Q: A phenylalanine on one helix of the target, a MazG-like family protein from Actinomycetes, sits amid a cluster of hydrophobic side chains from a nanobody binder.

Target: MKNTRSDWDMWADVAALVVWLNRTNPVDDHELTLRIAKISEEAGEAIAARIGMLGQNPRKGITHDTADLAGELCDVIVTAGVALTTLLGDANAARGFLAAKLGQIRDRAAQVQAQNADGWRPLAQSGGAA

Starting nanobody: QVKLEESGGGLVQAGGSLRLSCAASERTESIAYWAWFRQAPGAEREFVAVILRVLGFTYYADSVKGRFTISRDNAKVTVYLQMNNLKREDTAVYFCAVGKRIFGFINESYADYWGQGTQVTVSS

Predicted complex (target, then binder):
Amino acid sequence: MKNTRSDWDMWADVAALVVWLNRTNPVDDHELTLRIAKISEEAGEAIAARIGMLGQNPRKGITHDTADLAGELCDVIVTAGVALTTLLGDANAARGFLAAKLGQIRDRAAQVQAQNADGWRPLAQSGGAA
Amino acid sequence: QVKLEESGGGLVQAGGSLRLSCAASERTESIAYWAWFRQAPGAEREFVAVILRVLGFTYYADSVKGRFTISRDNAKVTVYLQMNNLKREDTAVYFCAVGKRIFGFINESYADYWGQGTQVTVSS
Repeated sequence: MKNTRSDWDMWADVAALVVWLNRTNPVDDHELTLRIAKISEEAGEAIAARIGMLGQNPRKGITHDTADLAGELCDVIVTAGVALTTLLGDANAARGFLAAKLGQIRDRAAQVQAQNADGWRPLAQSGGAA
Repeated sequence: QVKLEESGGGLVQAGGSLRLSCAASERTESIAYWAWFRQAPGAEREFVAVILRVLGFTYYADSVKGRFTISRDNAKVTVYLQMNNLKREDTAVYFCAVGKRIFGFINESYADYWGQGTQVTVSS
């Protein structure tokens, strides 16, 4: 039995976020730069959550859990989607571009796996065995 | 100083095919994308298709998807638009455009260089 939501992807929701952002922040080179910078902010929050899970600051102890880290990783994904949509001007174009890039990554990974099954290692991946 | 020359336009019956060409006058190293736009009488210019230098990524307007194919021949510095199953709605002046950055390639205002346009007329 097929799910009614089994084919969901993020891009309609990202499109809506970009439309919302554009209402108060007209797109230009400066705004594109700020949307790219937001990715770094969210990546910083992800590492802060990880530090909080481990209790690396002895004055604070454990302050974060897995849900906090997962949330910040989702924010990294969403902000990158917003930036890509802003760059290309359309969420469907962003979806297509990401799909093409993932295809390139999968083809490279499949080639490396086949090469490793033949008993050799790619120079770019490792100069020695573990 | 990139100069673009379109060719291949003309009159064609509905259901027919045309191939447009756009030849660039000089080096394409600084060009990030090659695109086709079109303008029907009394309408705004609209995006048709793009091919990006990166990945060779192509993207199409919904109205032409599956019927039009954009391609590049790097040896001749030429971009093509193969138009199949043409409809009366495809009647327009077709413009070749290039941009130095892929920023907003769907939006005509970000293209850096334009061709003069070539007329495509689809009769019923």

How do they meet?

A: Structures and outcomes here are computed predictions, not measurements. Numbering is sequential along each chain, not an antibody scheme. That phenylalanine, target F97, meets the binder's CDR2, while CDR3 covers target V27 to L32 and L87 to D90. Below, substituted positions are the binder's, and the residues they touch are the target's.

Q: Take G to L at position 104 and N to D at 107. G104 hydrogen-bonds to L87, backbone to backbone; N107 has no stable contact. Is predicted binding compromised?

A: Yes, severely. No reliable pose emerges, and either substitution could be responsible.

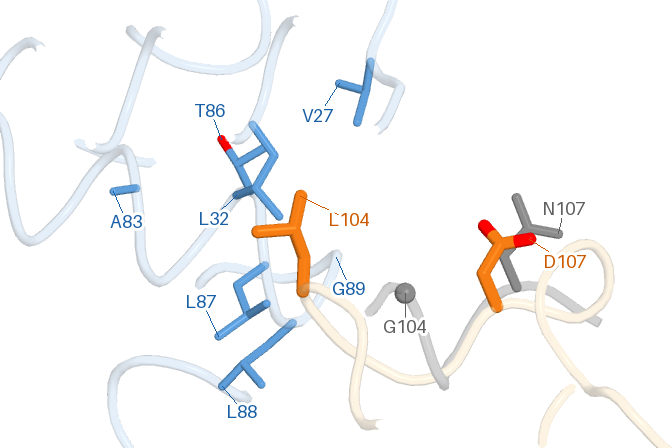
Leucine 104 and aspartate 107 overlaid on the earlier pose near target L87, with old side chains gray, new ones orange and target residues blue. Only one of the repeated predictions is pictured each time, with dashes for its possible hydrogen bonds; a bond that most other predictions lack is treated as absent in the text.

Q: Next come L to F at 52, which touches F97, and F to I at 105, which touches L88. Is modelled binding better or worse?

A: About equal, so the starting sequence remains the working design. F52 reaches both L88 and F97, and I105 forms a backbone hydrogen bond with L88, but binder I102 loses L87. Gains and losses may cancel.

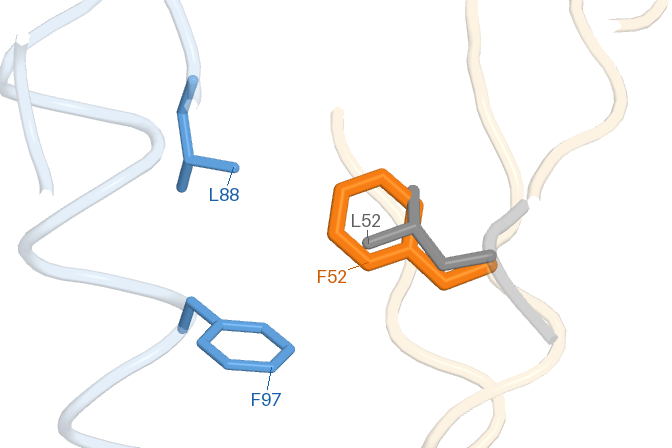
Phenylalanine 52 beside target L88 and F97.

Q: Assume F to W at 103 and F to Y at 105. F103 lies against V27, D28, L32 and L87, and F105 against L88. Is binding predicted to drop?

A: Yes, sharply, with no dependable pose. Larger, more polar rings may fit this mostly hydrophobic patch poorly.

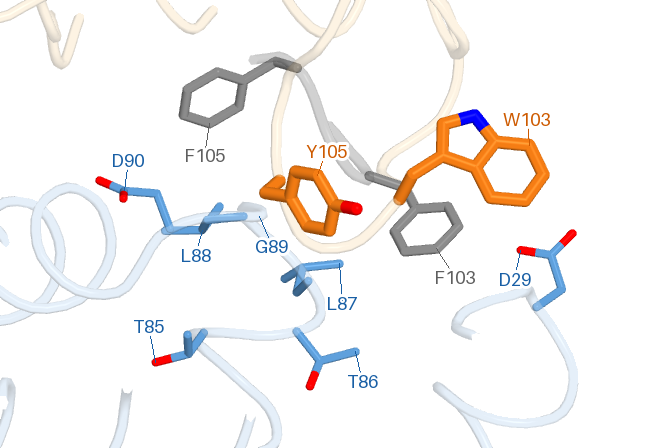
Tryptophan 103 and tyrosine 105 overlaid near target D29, L87 and L88.

Q: With L to R at 52 and F to T at 57, does predicted affinity rise or fall? Both old residues touch F97, and F57 also meets G96.

A: It falls steeply, and the placement is uncertain. A charge and a small polar group probably cover F97 badly.

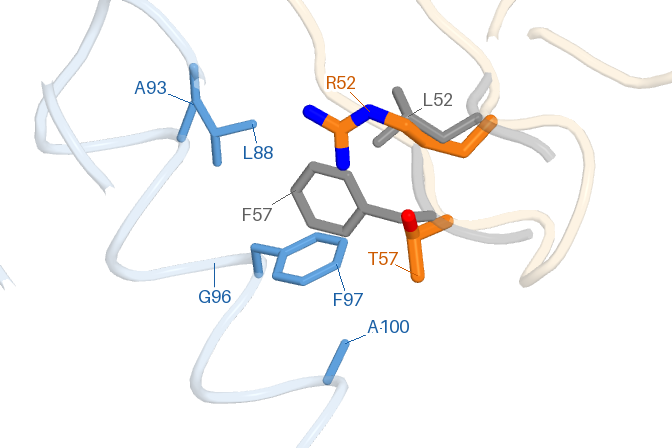
Arginine 52 and threonine 57 overlaid near target G96 and F97.

Q: Consider G to P at 104 and F to I at 105, the contacts with L87 and L88. Which is predicted to bind tighter, variant or working design?

A: The working design, by far; the variant has no trustworthy pose. I105 is tolerated alongside F52, so suspicion falls on proline, which restricts the backbone and lacks an amide hydrogen.

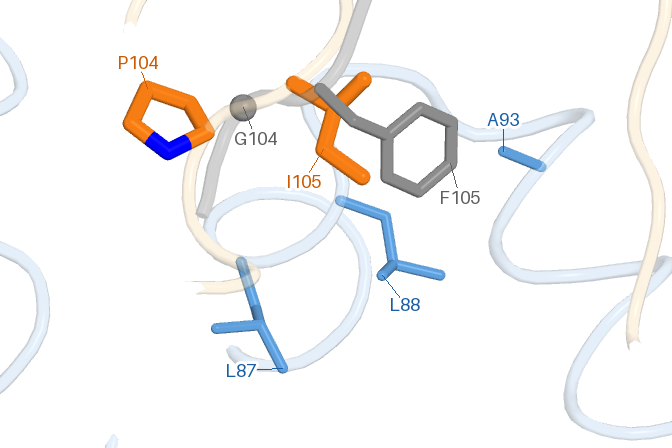
Proline 104 and isoleucine 105 overlaid near target L87 and L88.

Q: Classify A to E at 32 with I to L at 106. A32 has no stable contact; I106 touches D90.

A: Predicted to enhance affinity, and this becomes the working design. L106 touches G89 and D90, while E32 makes no lasting contact. Binder F103 gains D29, although I102 and G104 lose their links to L87. Leucine's shape may suit this target loop, but its effect isn't isolated.

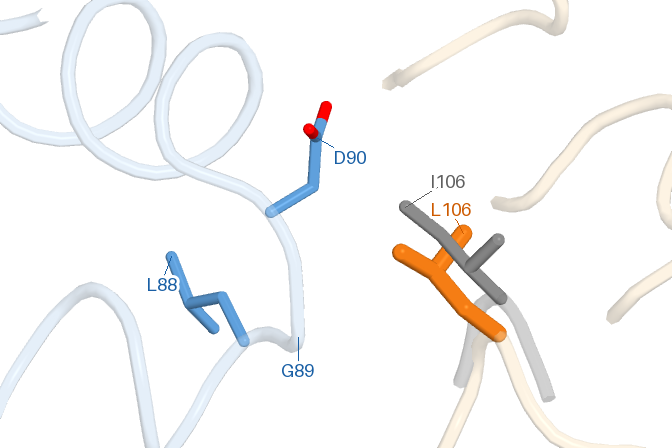
Leucine 106 beside target L88, G89 and D90.

Q: Do Y to V at 59 and F to L at 105 compromise predicted binding? Y59 hydrogen-bonds to D90 and touches N92 and A93; F105 rests on L88.

A: Yes, greatly. V59 keeps only A93, and binder L55 loses A100 and Q104. L105 holds L88 and adds a backbone hydrogen bond, and G104 regains its own, yet these apparently cannot replace tyrosine's reach and hydroxyl.

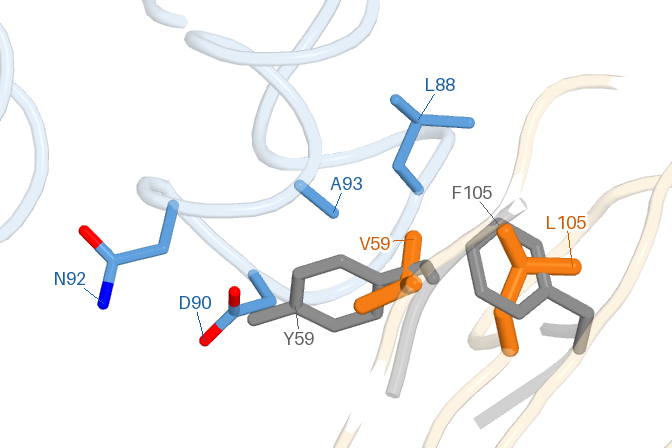
Valine 59 and leucine 105 near target L88, D90, N92 and A93.

Q: How about F to P at 57 and Y to H at 110, better or worse? F57 now covers A93, G96 and F97; Y110 grazes V27 and D28.

A: Much worse in the prediction, with no settled pose. Proline plausibly strips cover from the helix and distorts CDR2, though histidine may contribute.

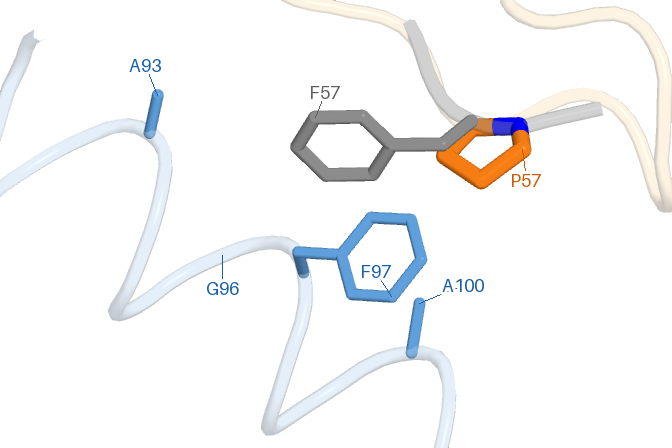
Proline 57 overlaid near target A93, G96 and F97.

Q: Assume F to T at 57 and Y to F at 59, whose old rings span D90 to F97. Is binding predicted to drop?

A: Yes, heavily, and the pose is unreliable. Removing one ring and the hydroxyl that bonds D90 may loosen CDR2 at two points.

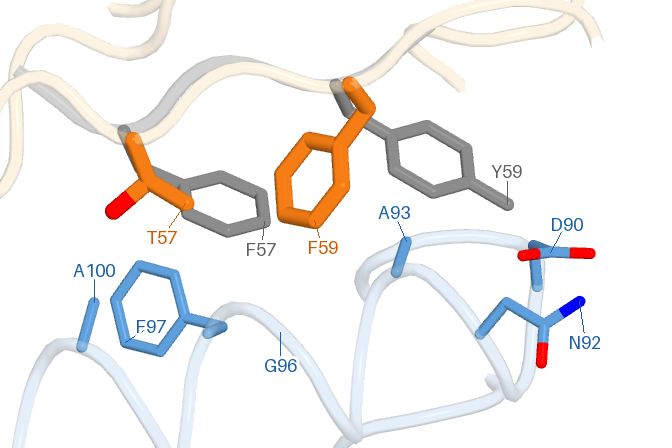
Threonine 57 and phenylalanine 59 near target D90, A93 and F97.

Q: Does G to L at 104 with F to I at 105 lose or gain predicted affinity? G104 now just brushes L87; F105 touches L88.

A: It gains, and both are carried forward. L104 touches V27 and I105 touches L88, with backbone hydrogen bonds to L87 and L88 respectively, though binder F103 loses D29 and L106 loses G89. Backbone pairing flanked by hydrophobic packing probably helps. The earlier loss with L104 may therefore reflect D107 or the different neighbors.

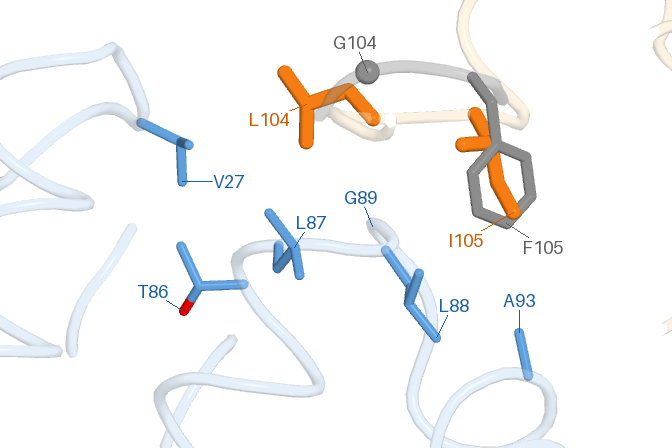
Leucine 104 and isoleucine 105 beside target V27, L87 and L88.

Q: Compare the working design with R to G at 101 plus I to L at 105. R101 forms a salt bridge with D29; I105 bonds to and rests on L88. Which binds tighter?

A: The working design, by a wide predicted margin. The variant finds no convincing pose; glycine removes the charge pair and may slacken CDR3.

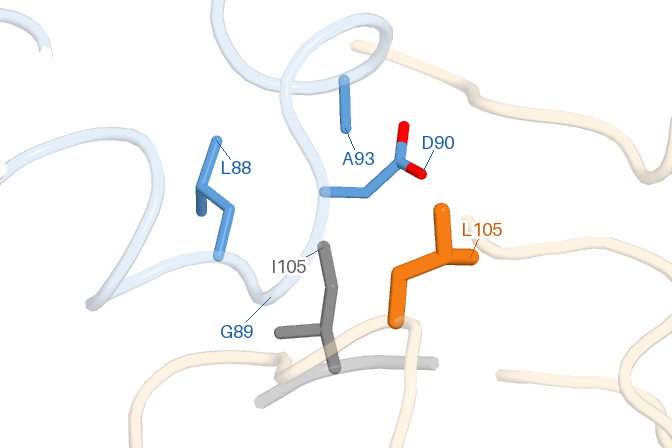
Leucine 105 overlaid near target L88, G89 and D90.

Q: Classify Y to F at 59 with L to P at 104. Y59 hydrogen-bonds to D90, and L104 to L87 while touching V27.

A: Strongly affinity-reducing, as modelled, without a reliable pose. Each substitution removes a hydrogen-bond donor, so either could matter.

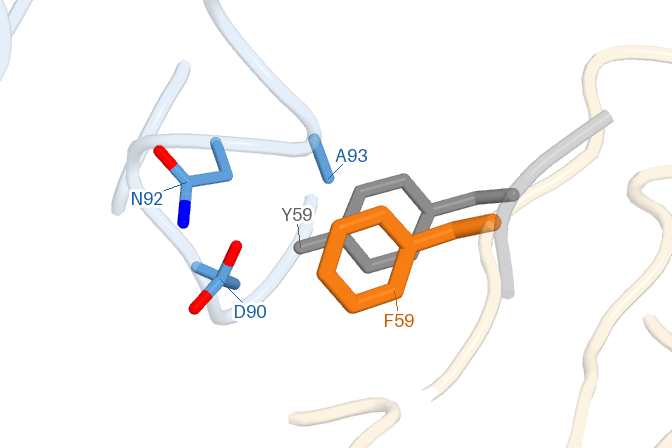
Phenylalanine 59 near target D90, N92 and A93.

Q: Do R to Y at 101 and I to L at 105, the partners of D29 and L88, compromise predicted binding?

A: Yes, substantially. L105 preserves both the packing and the bond with L88, whereas Y101 has no stable contact. That points to the lost salt bridge, without clearing leucine.

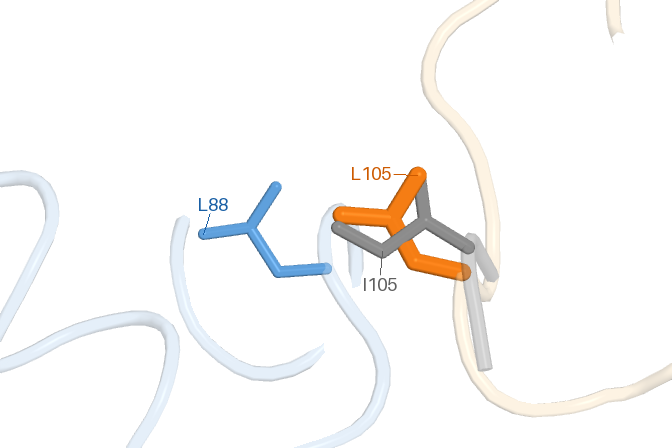
Leucine 105 beside target L88.

Q: Is F to H at 103 with Y to D at 110 better or worse? F103 contacts V27, D28, L32 and L87; Y110 skims V27.

A: Predicted to be far worse, with placement uncertain. Histidine may be too polar for this patch, and aspartate could be repelled by D28 and D29.

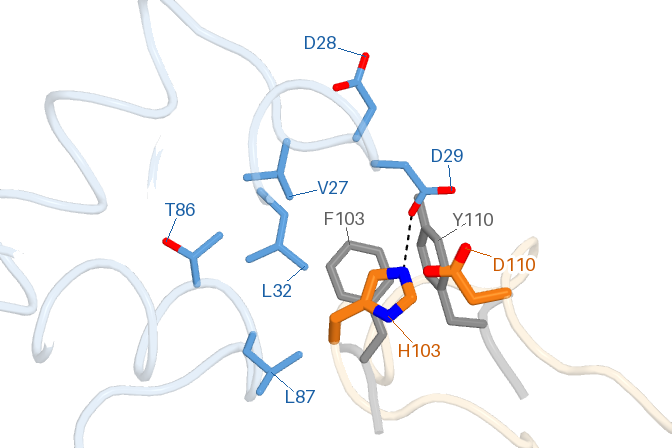
Histidine 103 and aspartate 110 near target V27, D28, D29 and L32.

Q: Assume S to R at 30 and A to Y at 111, where neither old residue has a stable contact. Is binding predicted to drop?

A: No, it is predicted to rise, and this becomes the working design. Neither new residue touches the target consistently, so contacts don't explain the gain.

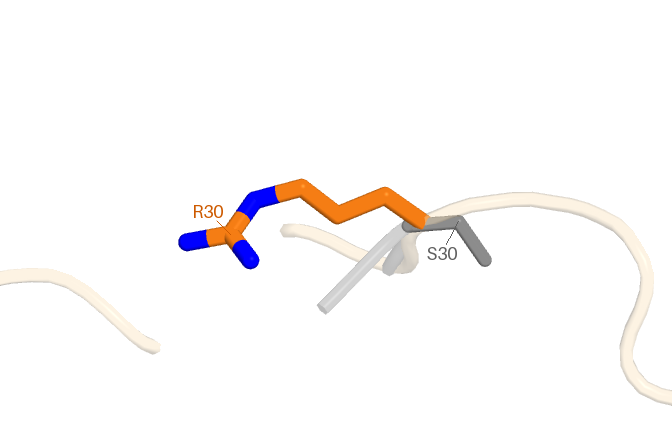
Arginine 30, with no target residue close enough to draw.

Q: Does L to V at 104 with I to Q at 105 lose or gain predicted affinity? The old pair touches V27 and L88 and hydrogen-bonds to L87 and L88.

A: It loses a great deal, and no firm pose appears. Valine may fall short of V27, and polar glutamine may suit L88 poorly.

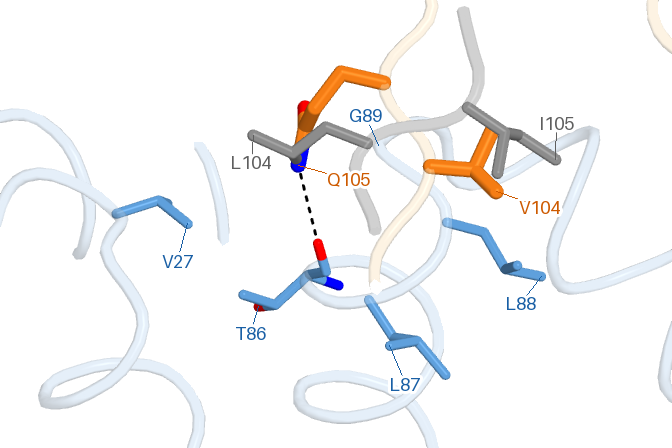
Valine 104 and glutamine 105 near target V27, L87 and L88.

Q: Which design comes out best overall?

A: The one carrying R30, E32, L104, I105, L106 and Y111. It has a confidently modelled interface and is predicted to bind far better than the start.

Final nanobody: QVKLEESGGGLVQAGGSLRLSCAASERTERIEYWAWFRQAPGAEREFVAVILRVLGFTYYADSVKGRFTISRDNAKVTVYLQMNNLKREDTAVYFCAVGKRIFLILNESYYDYWGQGTQVTVSS

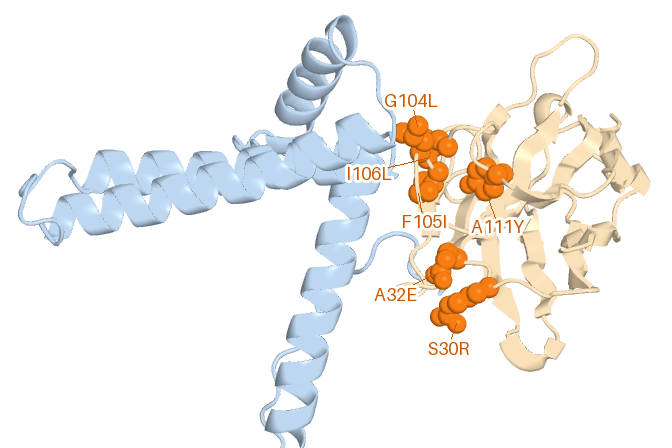
The final complex, target pale blue and binder pale orange, with substituted side chains as orange spheres.

Q: What does this target want from a binder?

A: The predictions favor hydrophobic cover for target F97 from binder positions 52, 54, 55 and 57, with a ring at 57. They favor two polar anchors, binder Y59 to target D90 and binder R101 to target D29. In CDR3 they favor F103 against target V27, L32 and L87, followed by aliphatic L104, I105 and L106, the first two pairing backbones with target L87 and L88.

They disfavor proline at 57 or 104, more polar side chains on the hydrophobic patches, and removing either anchor. Since substitutions come in pairs, each single-position preference remains an inference.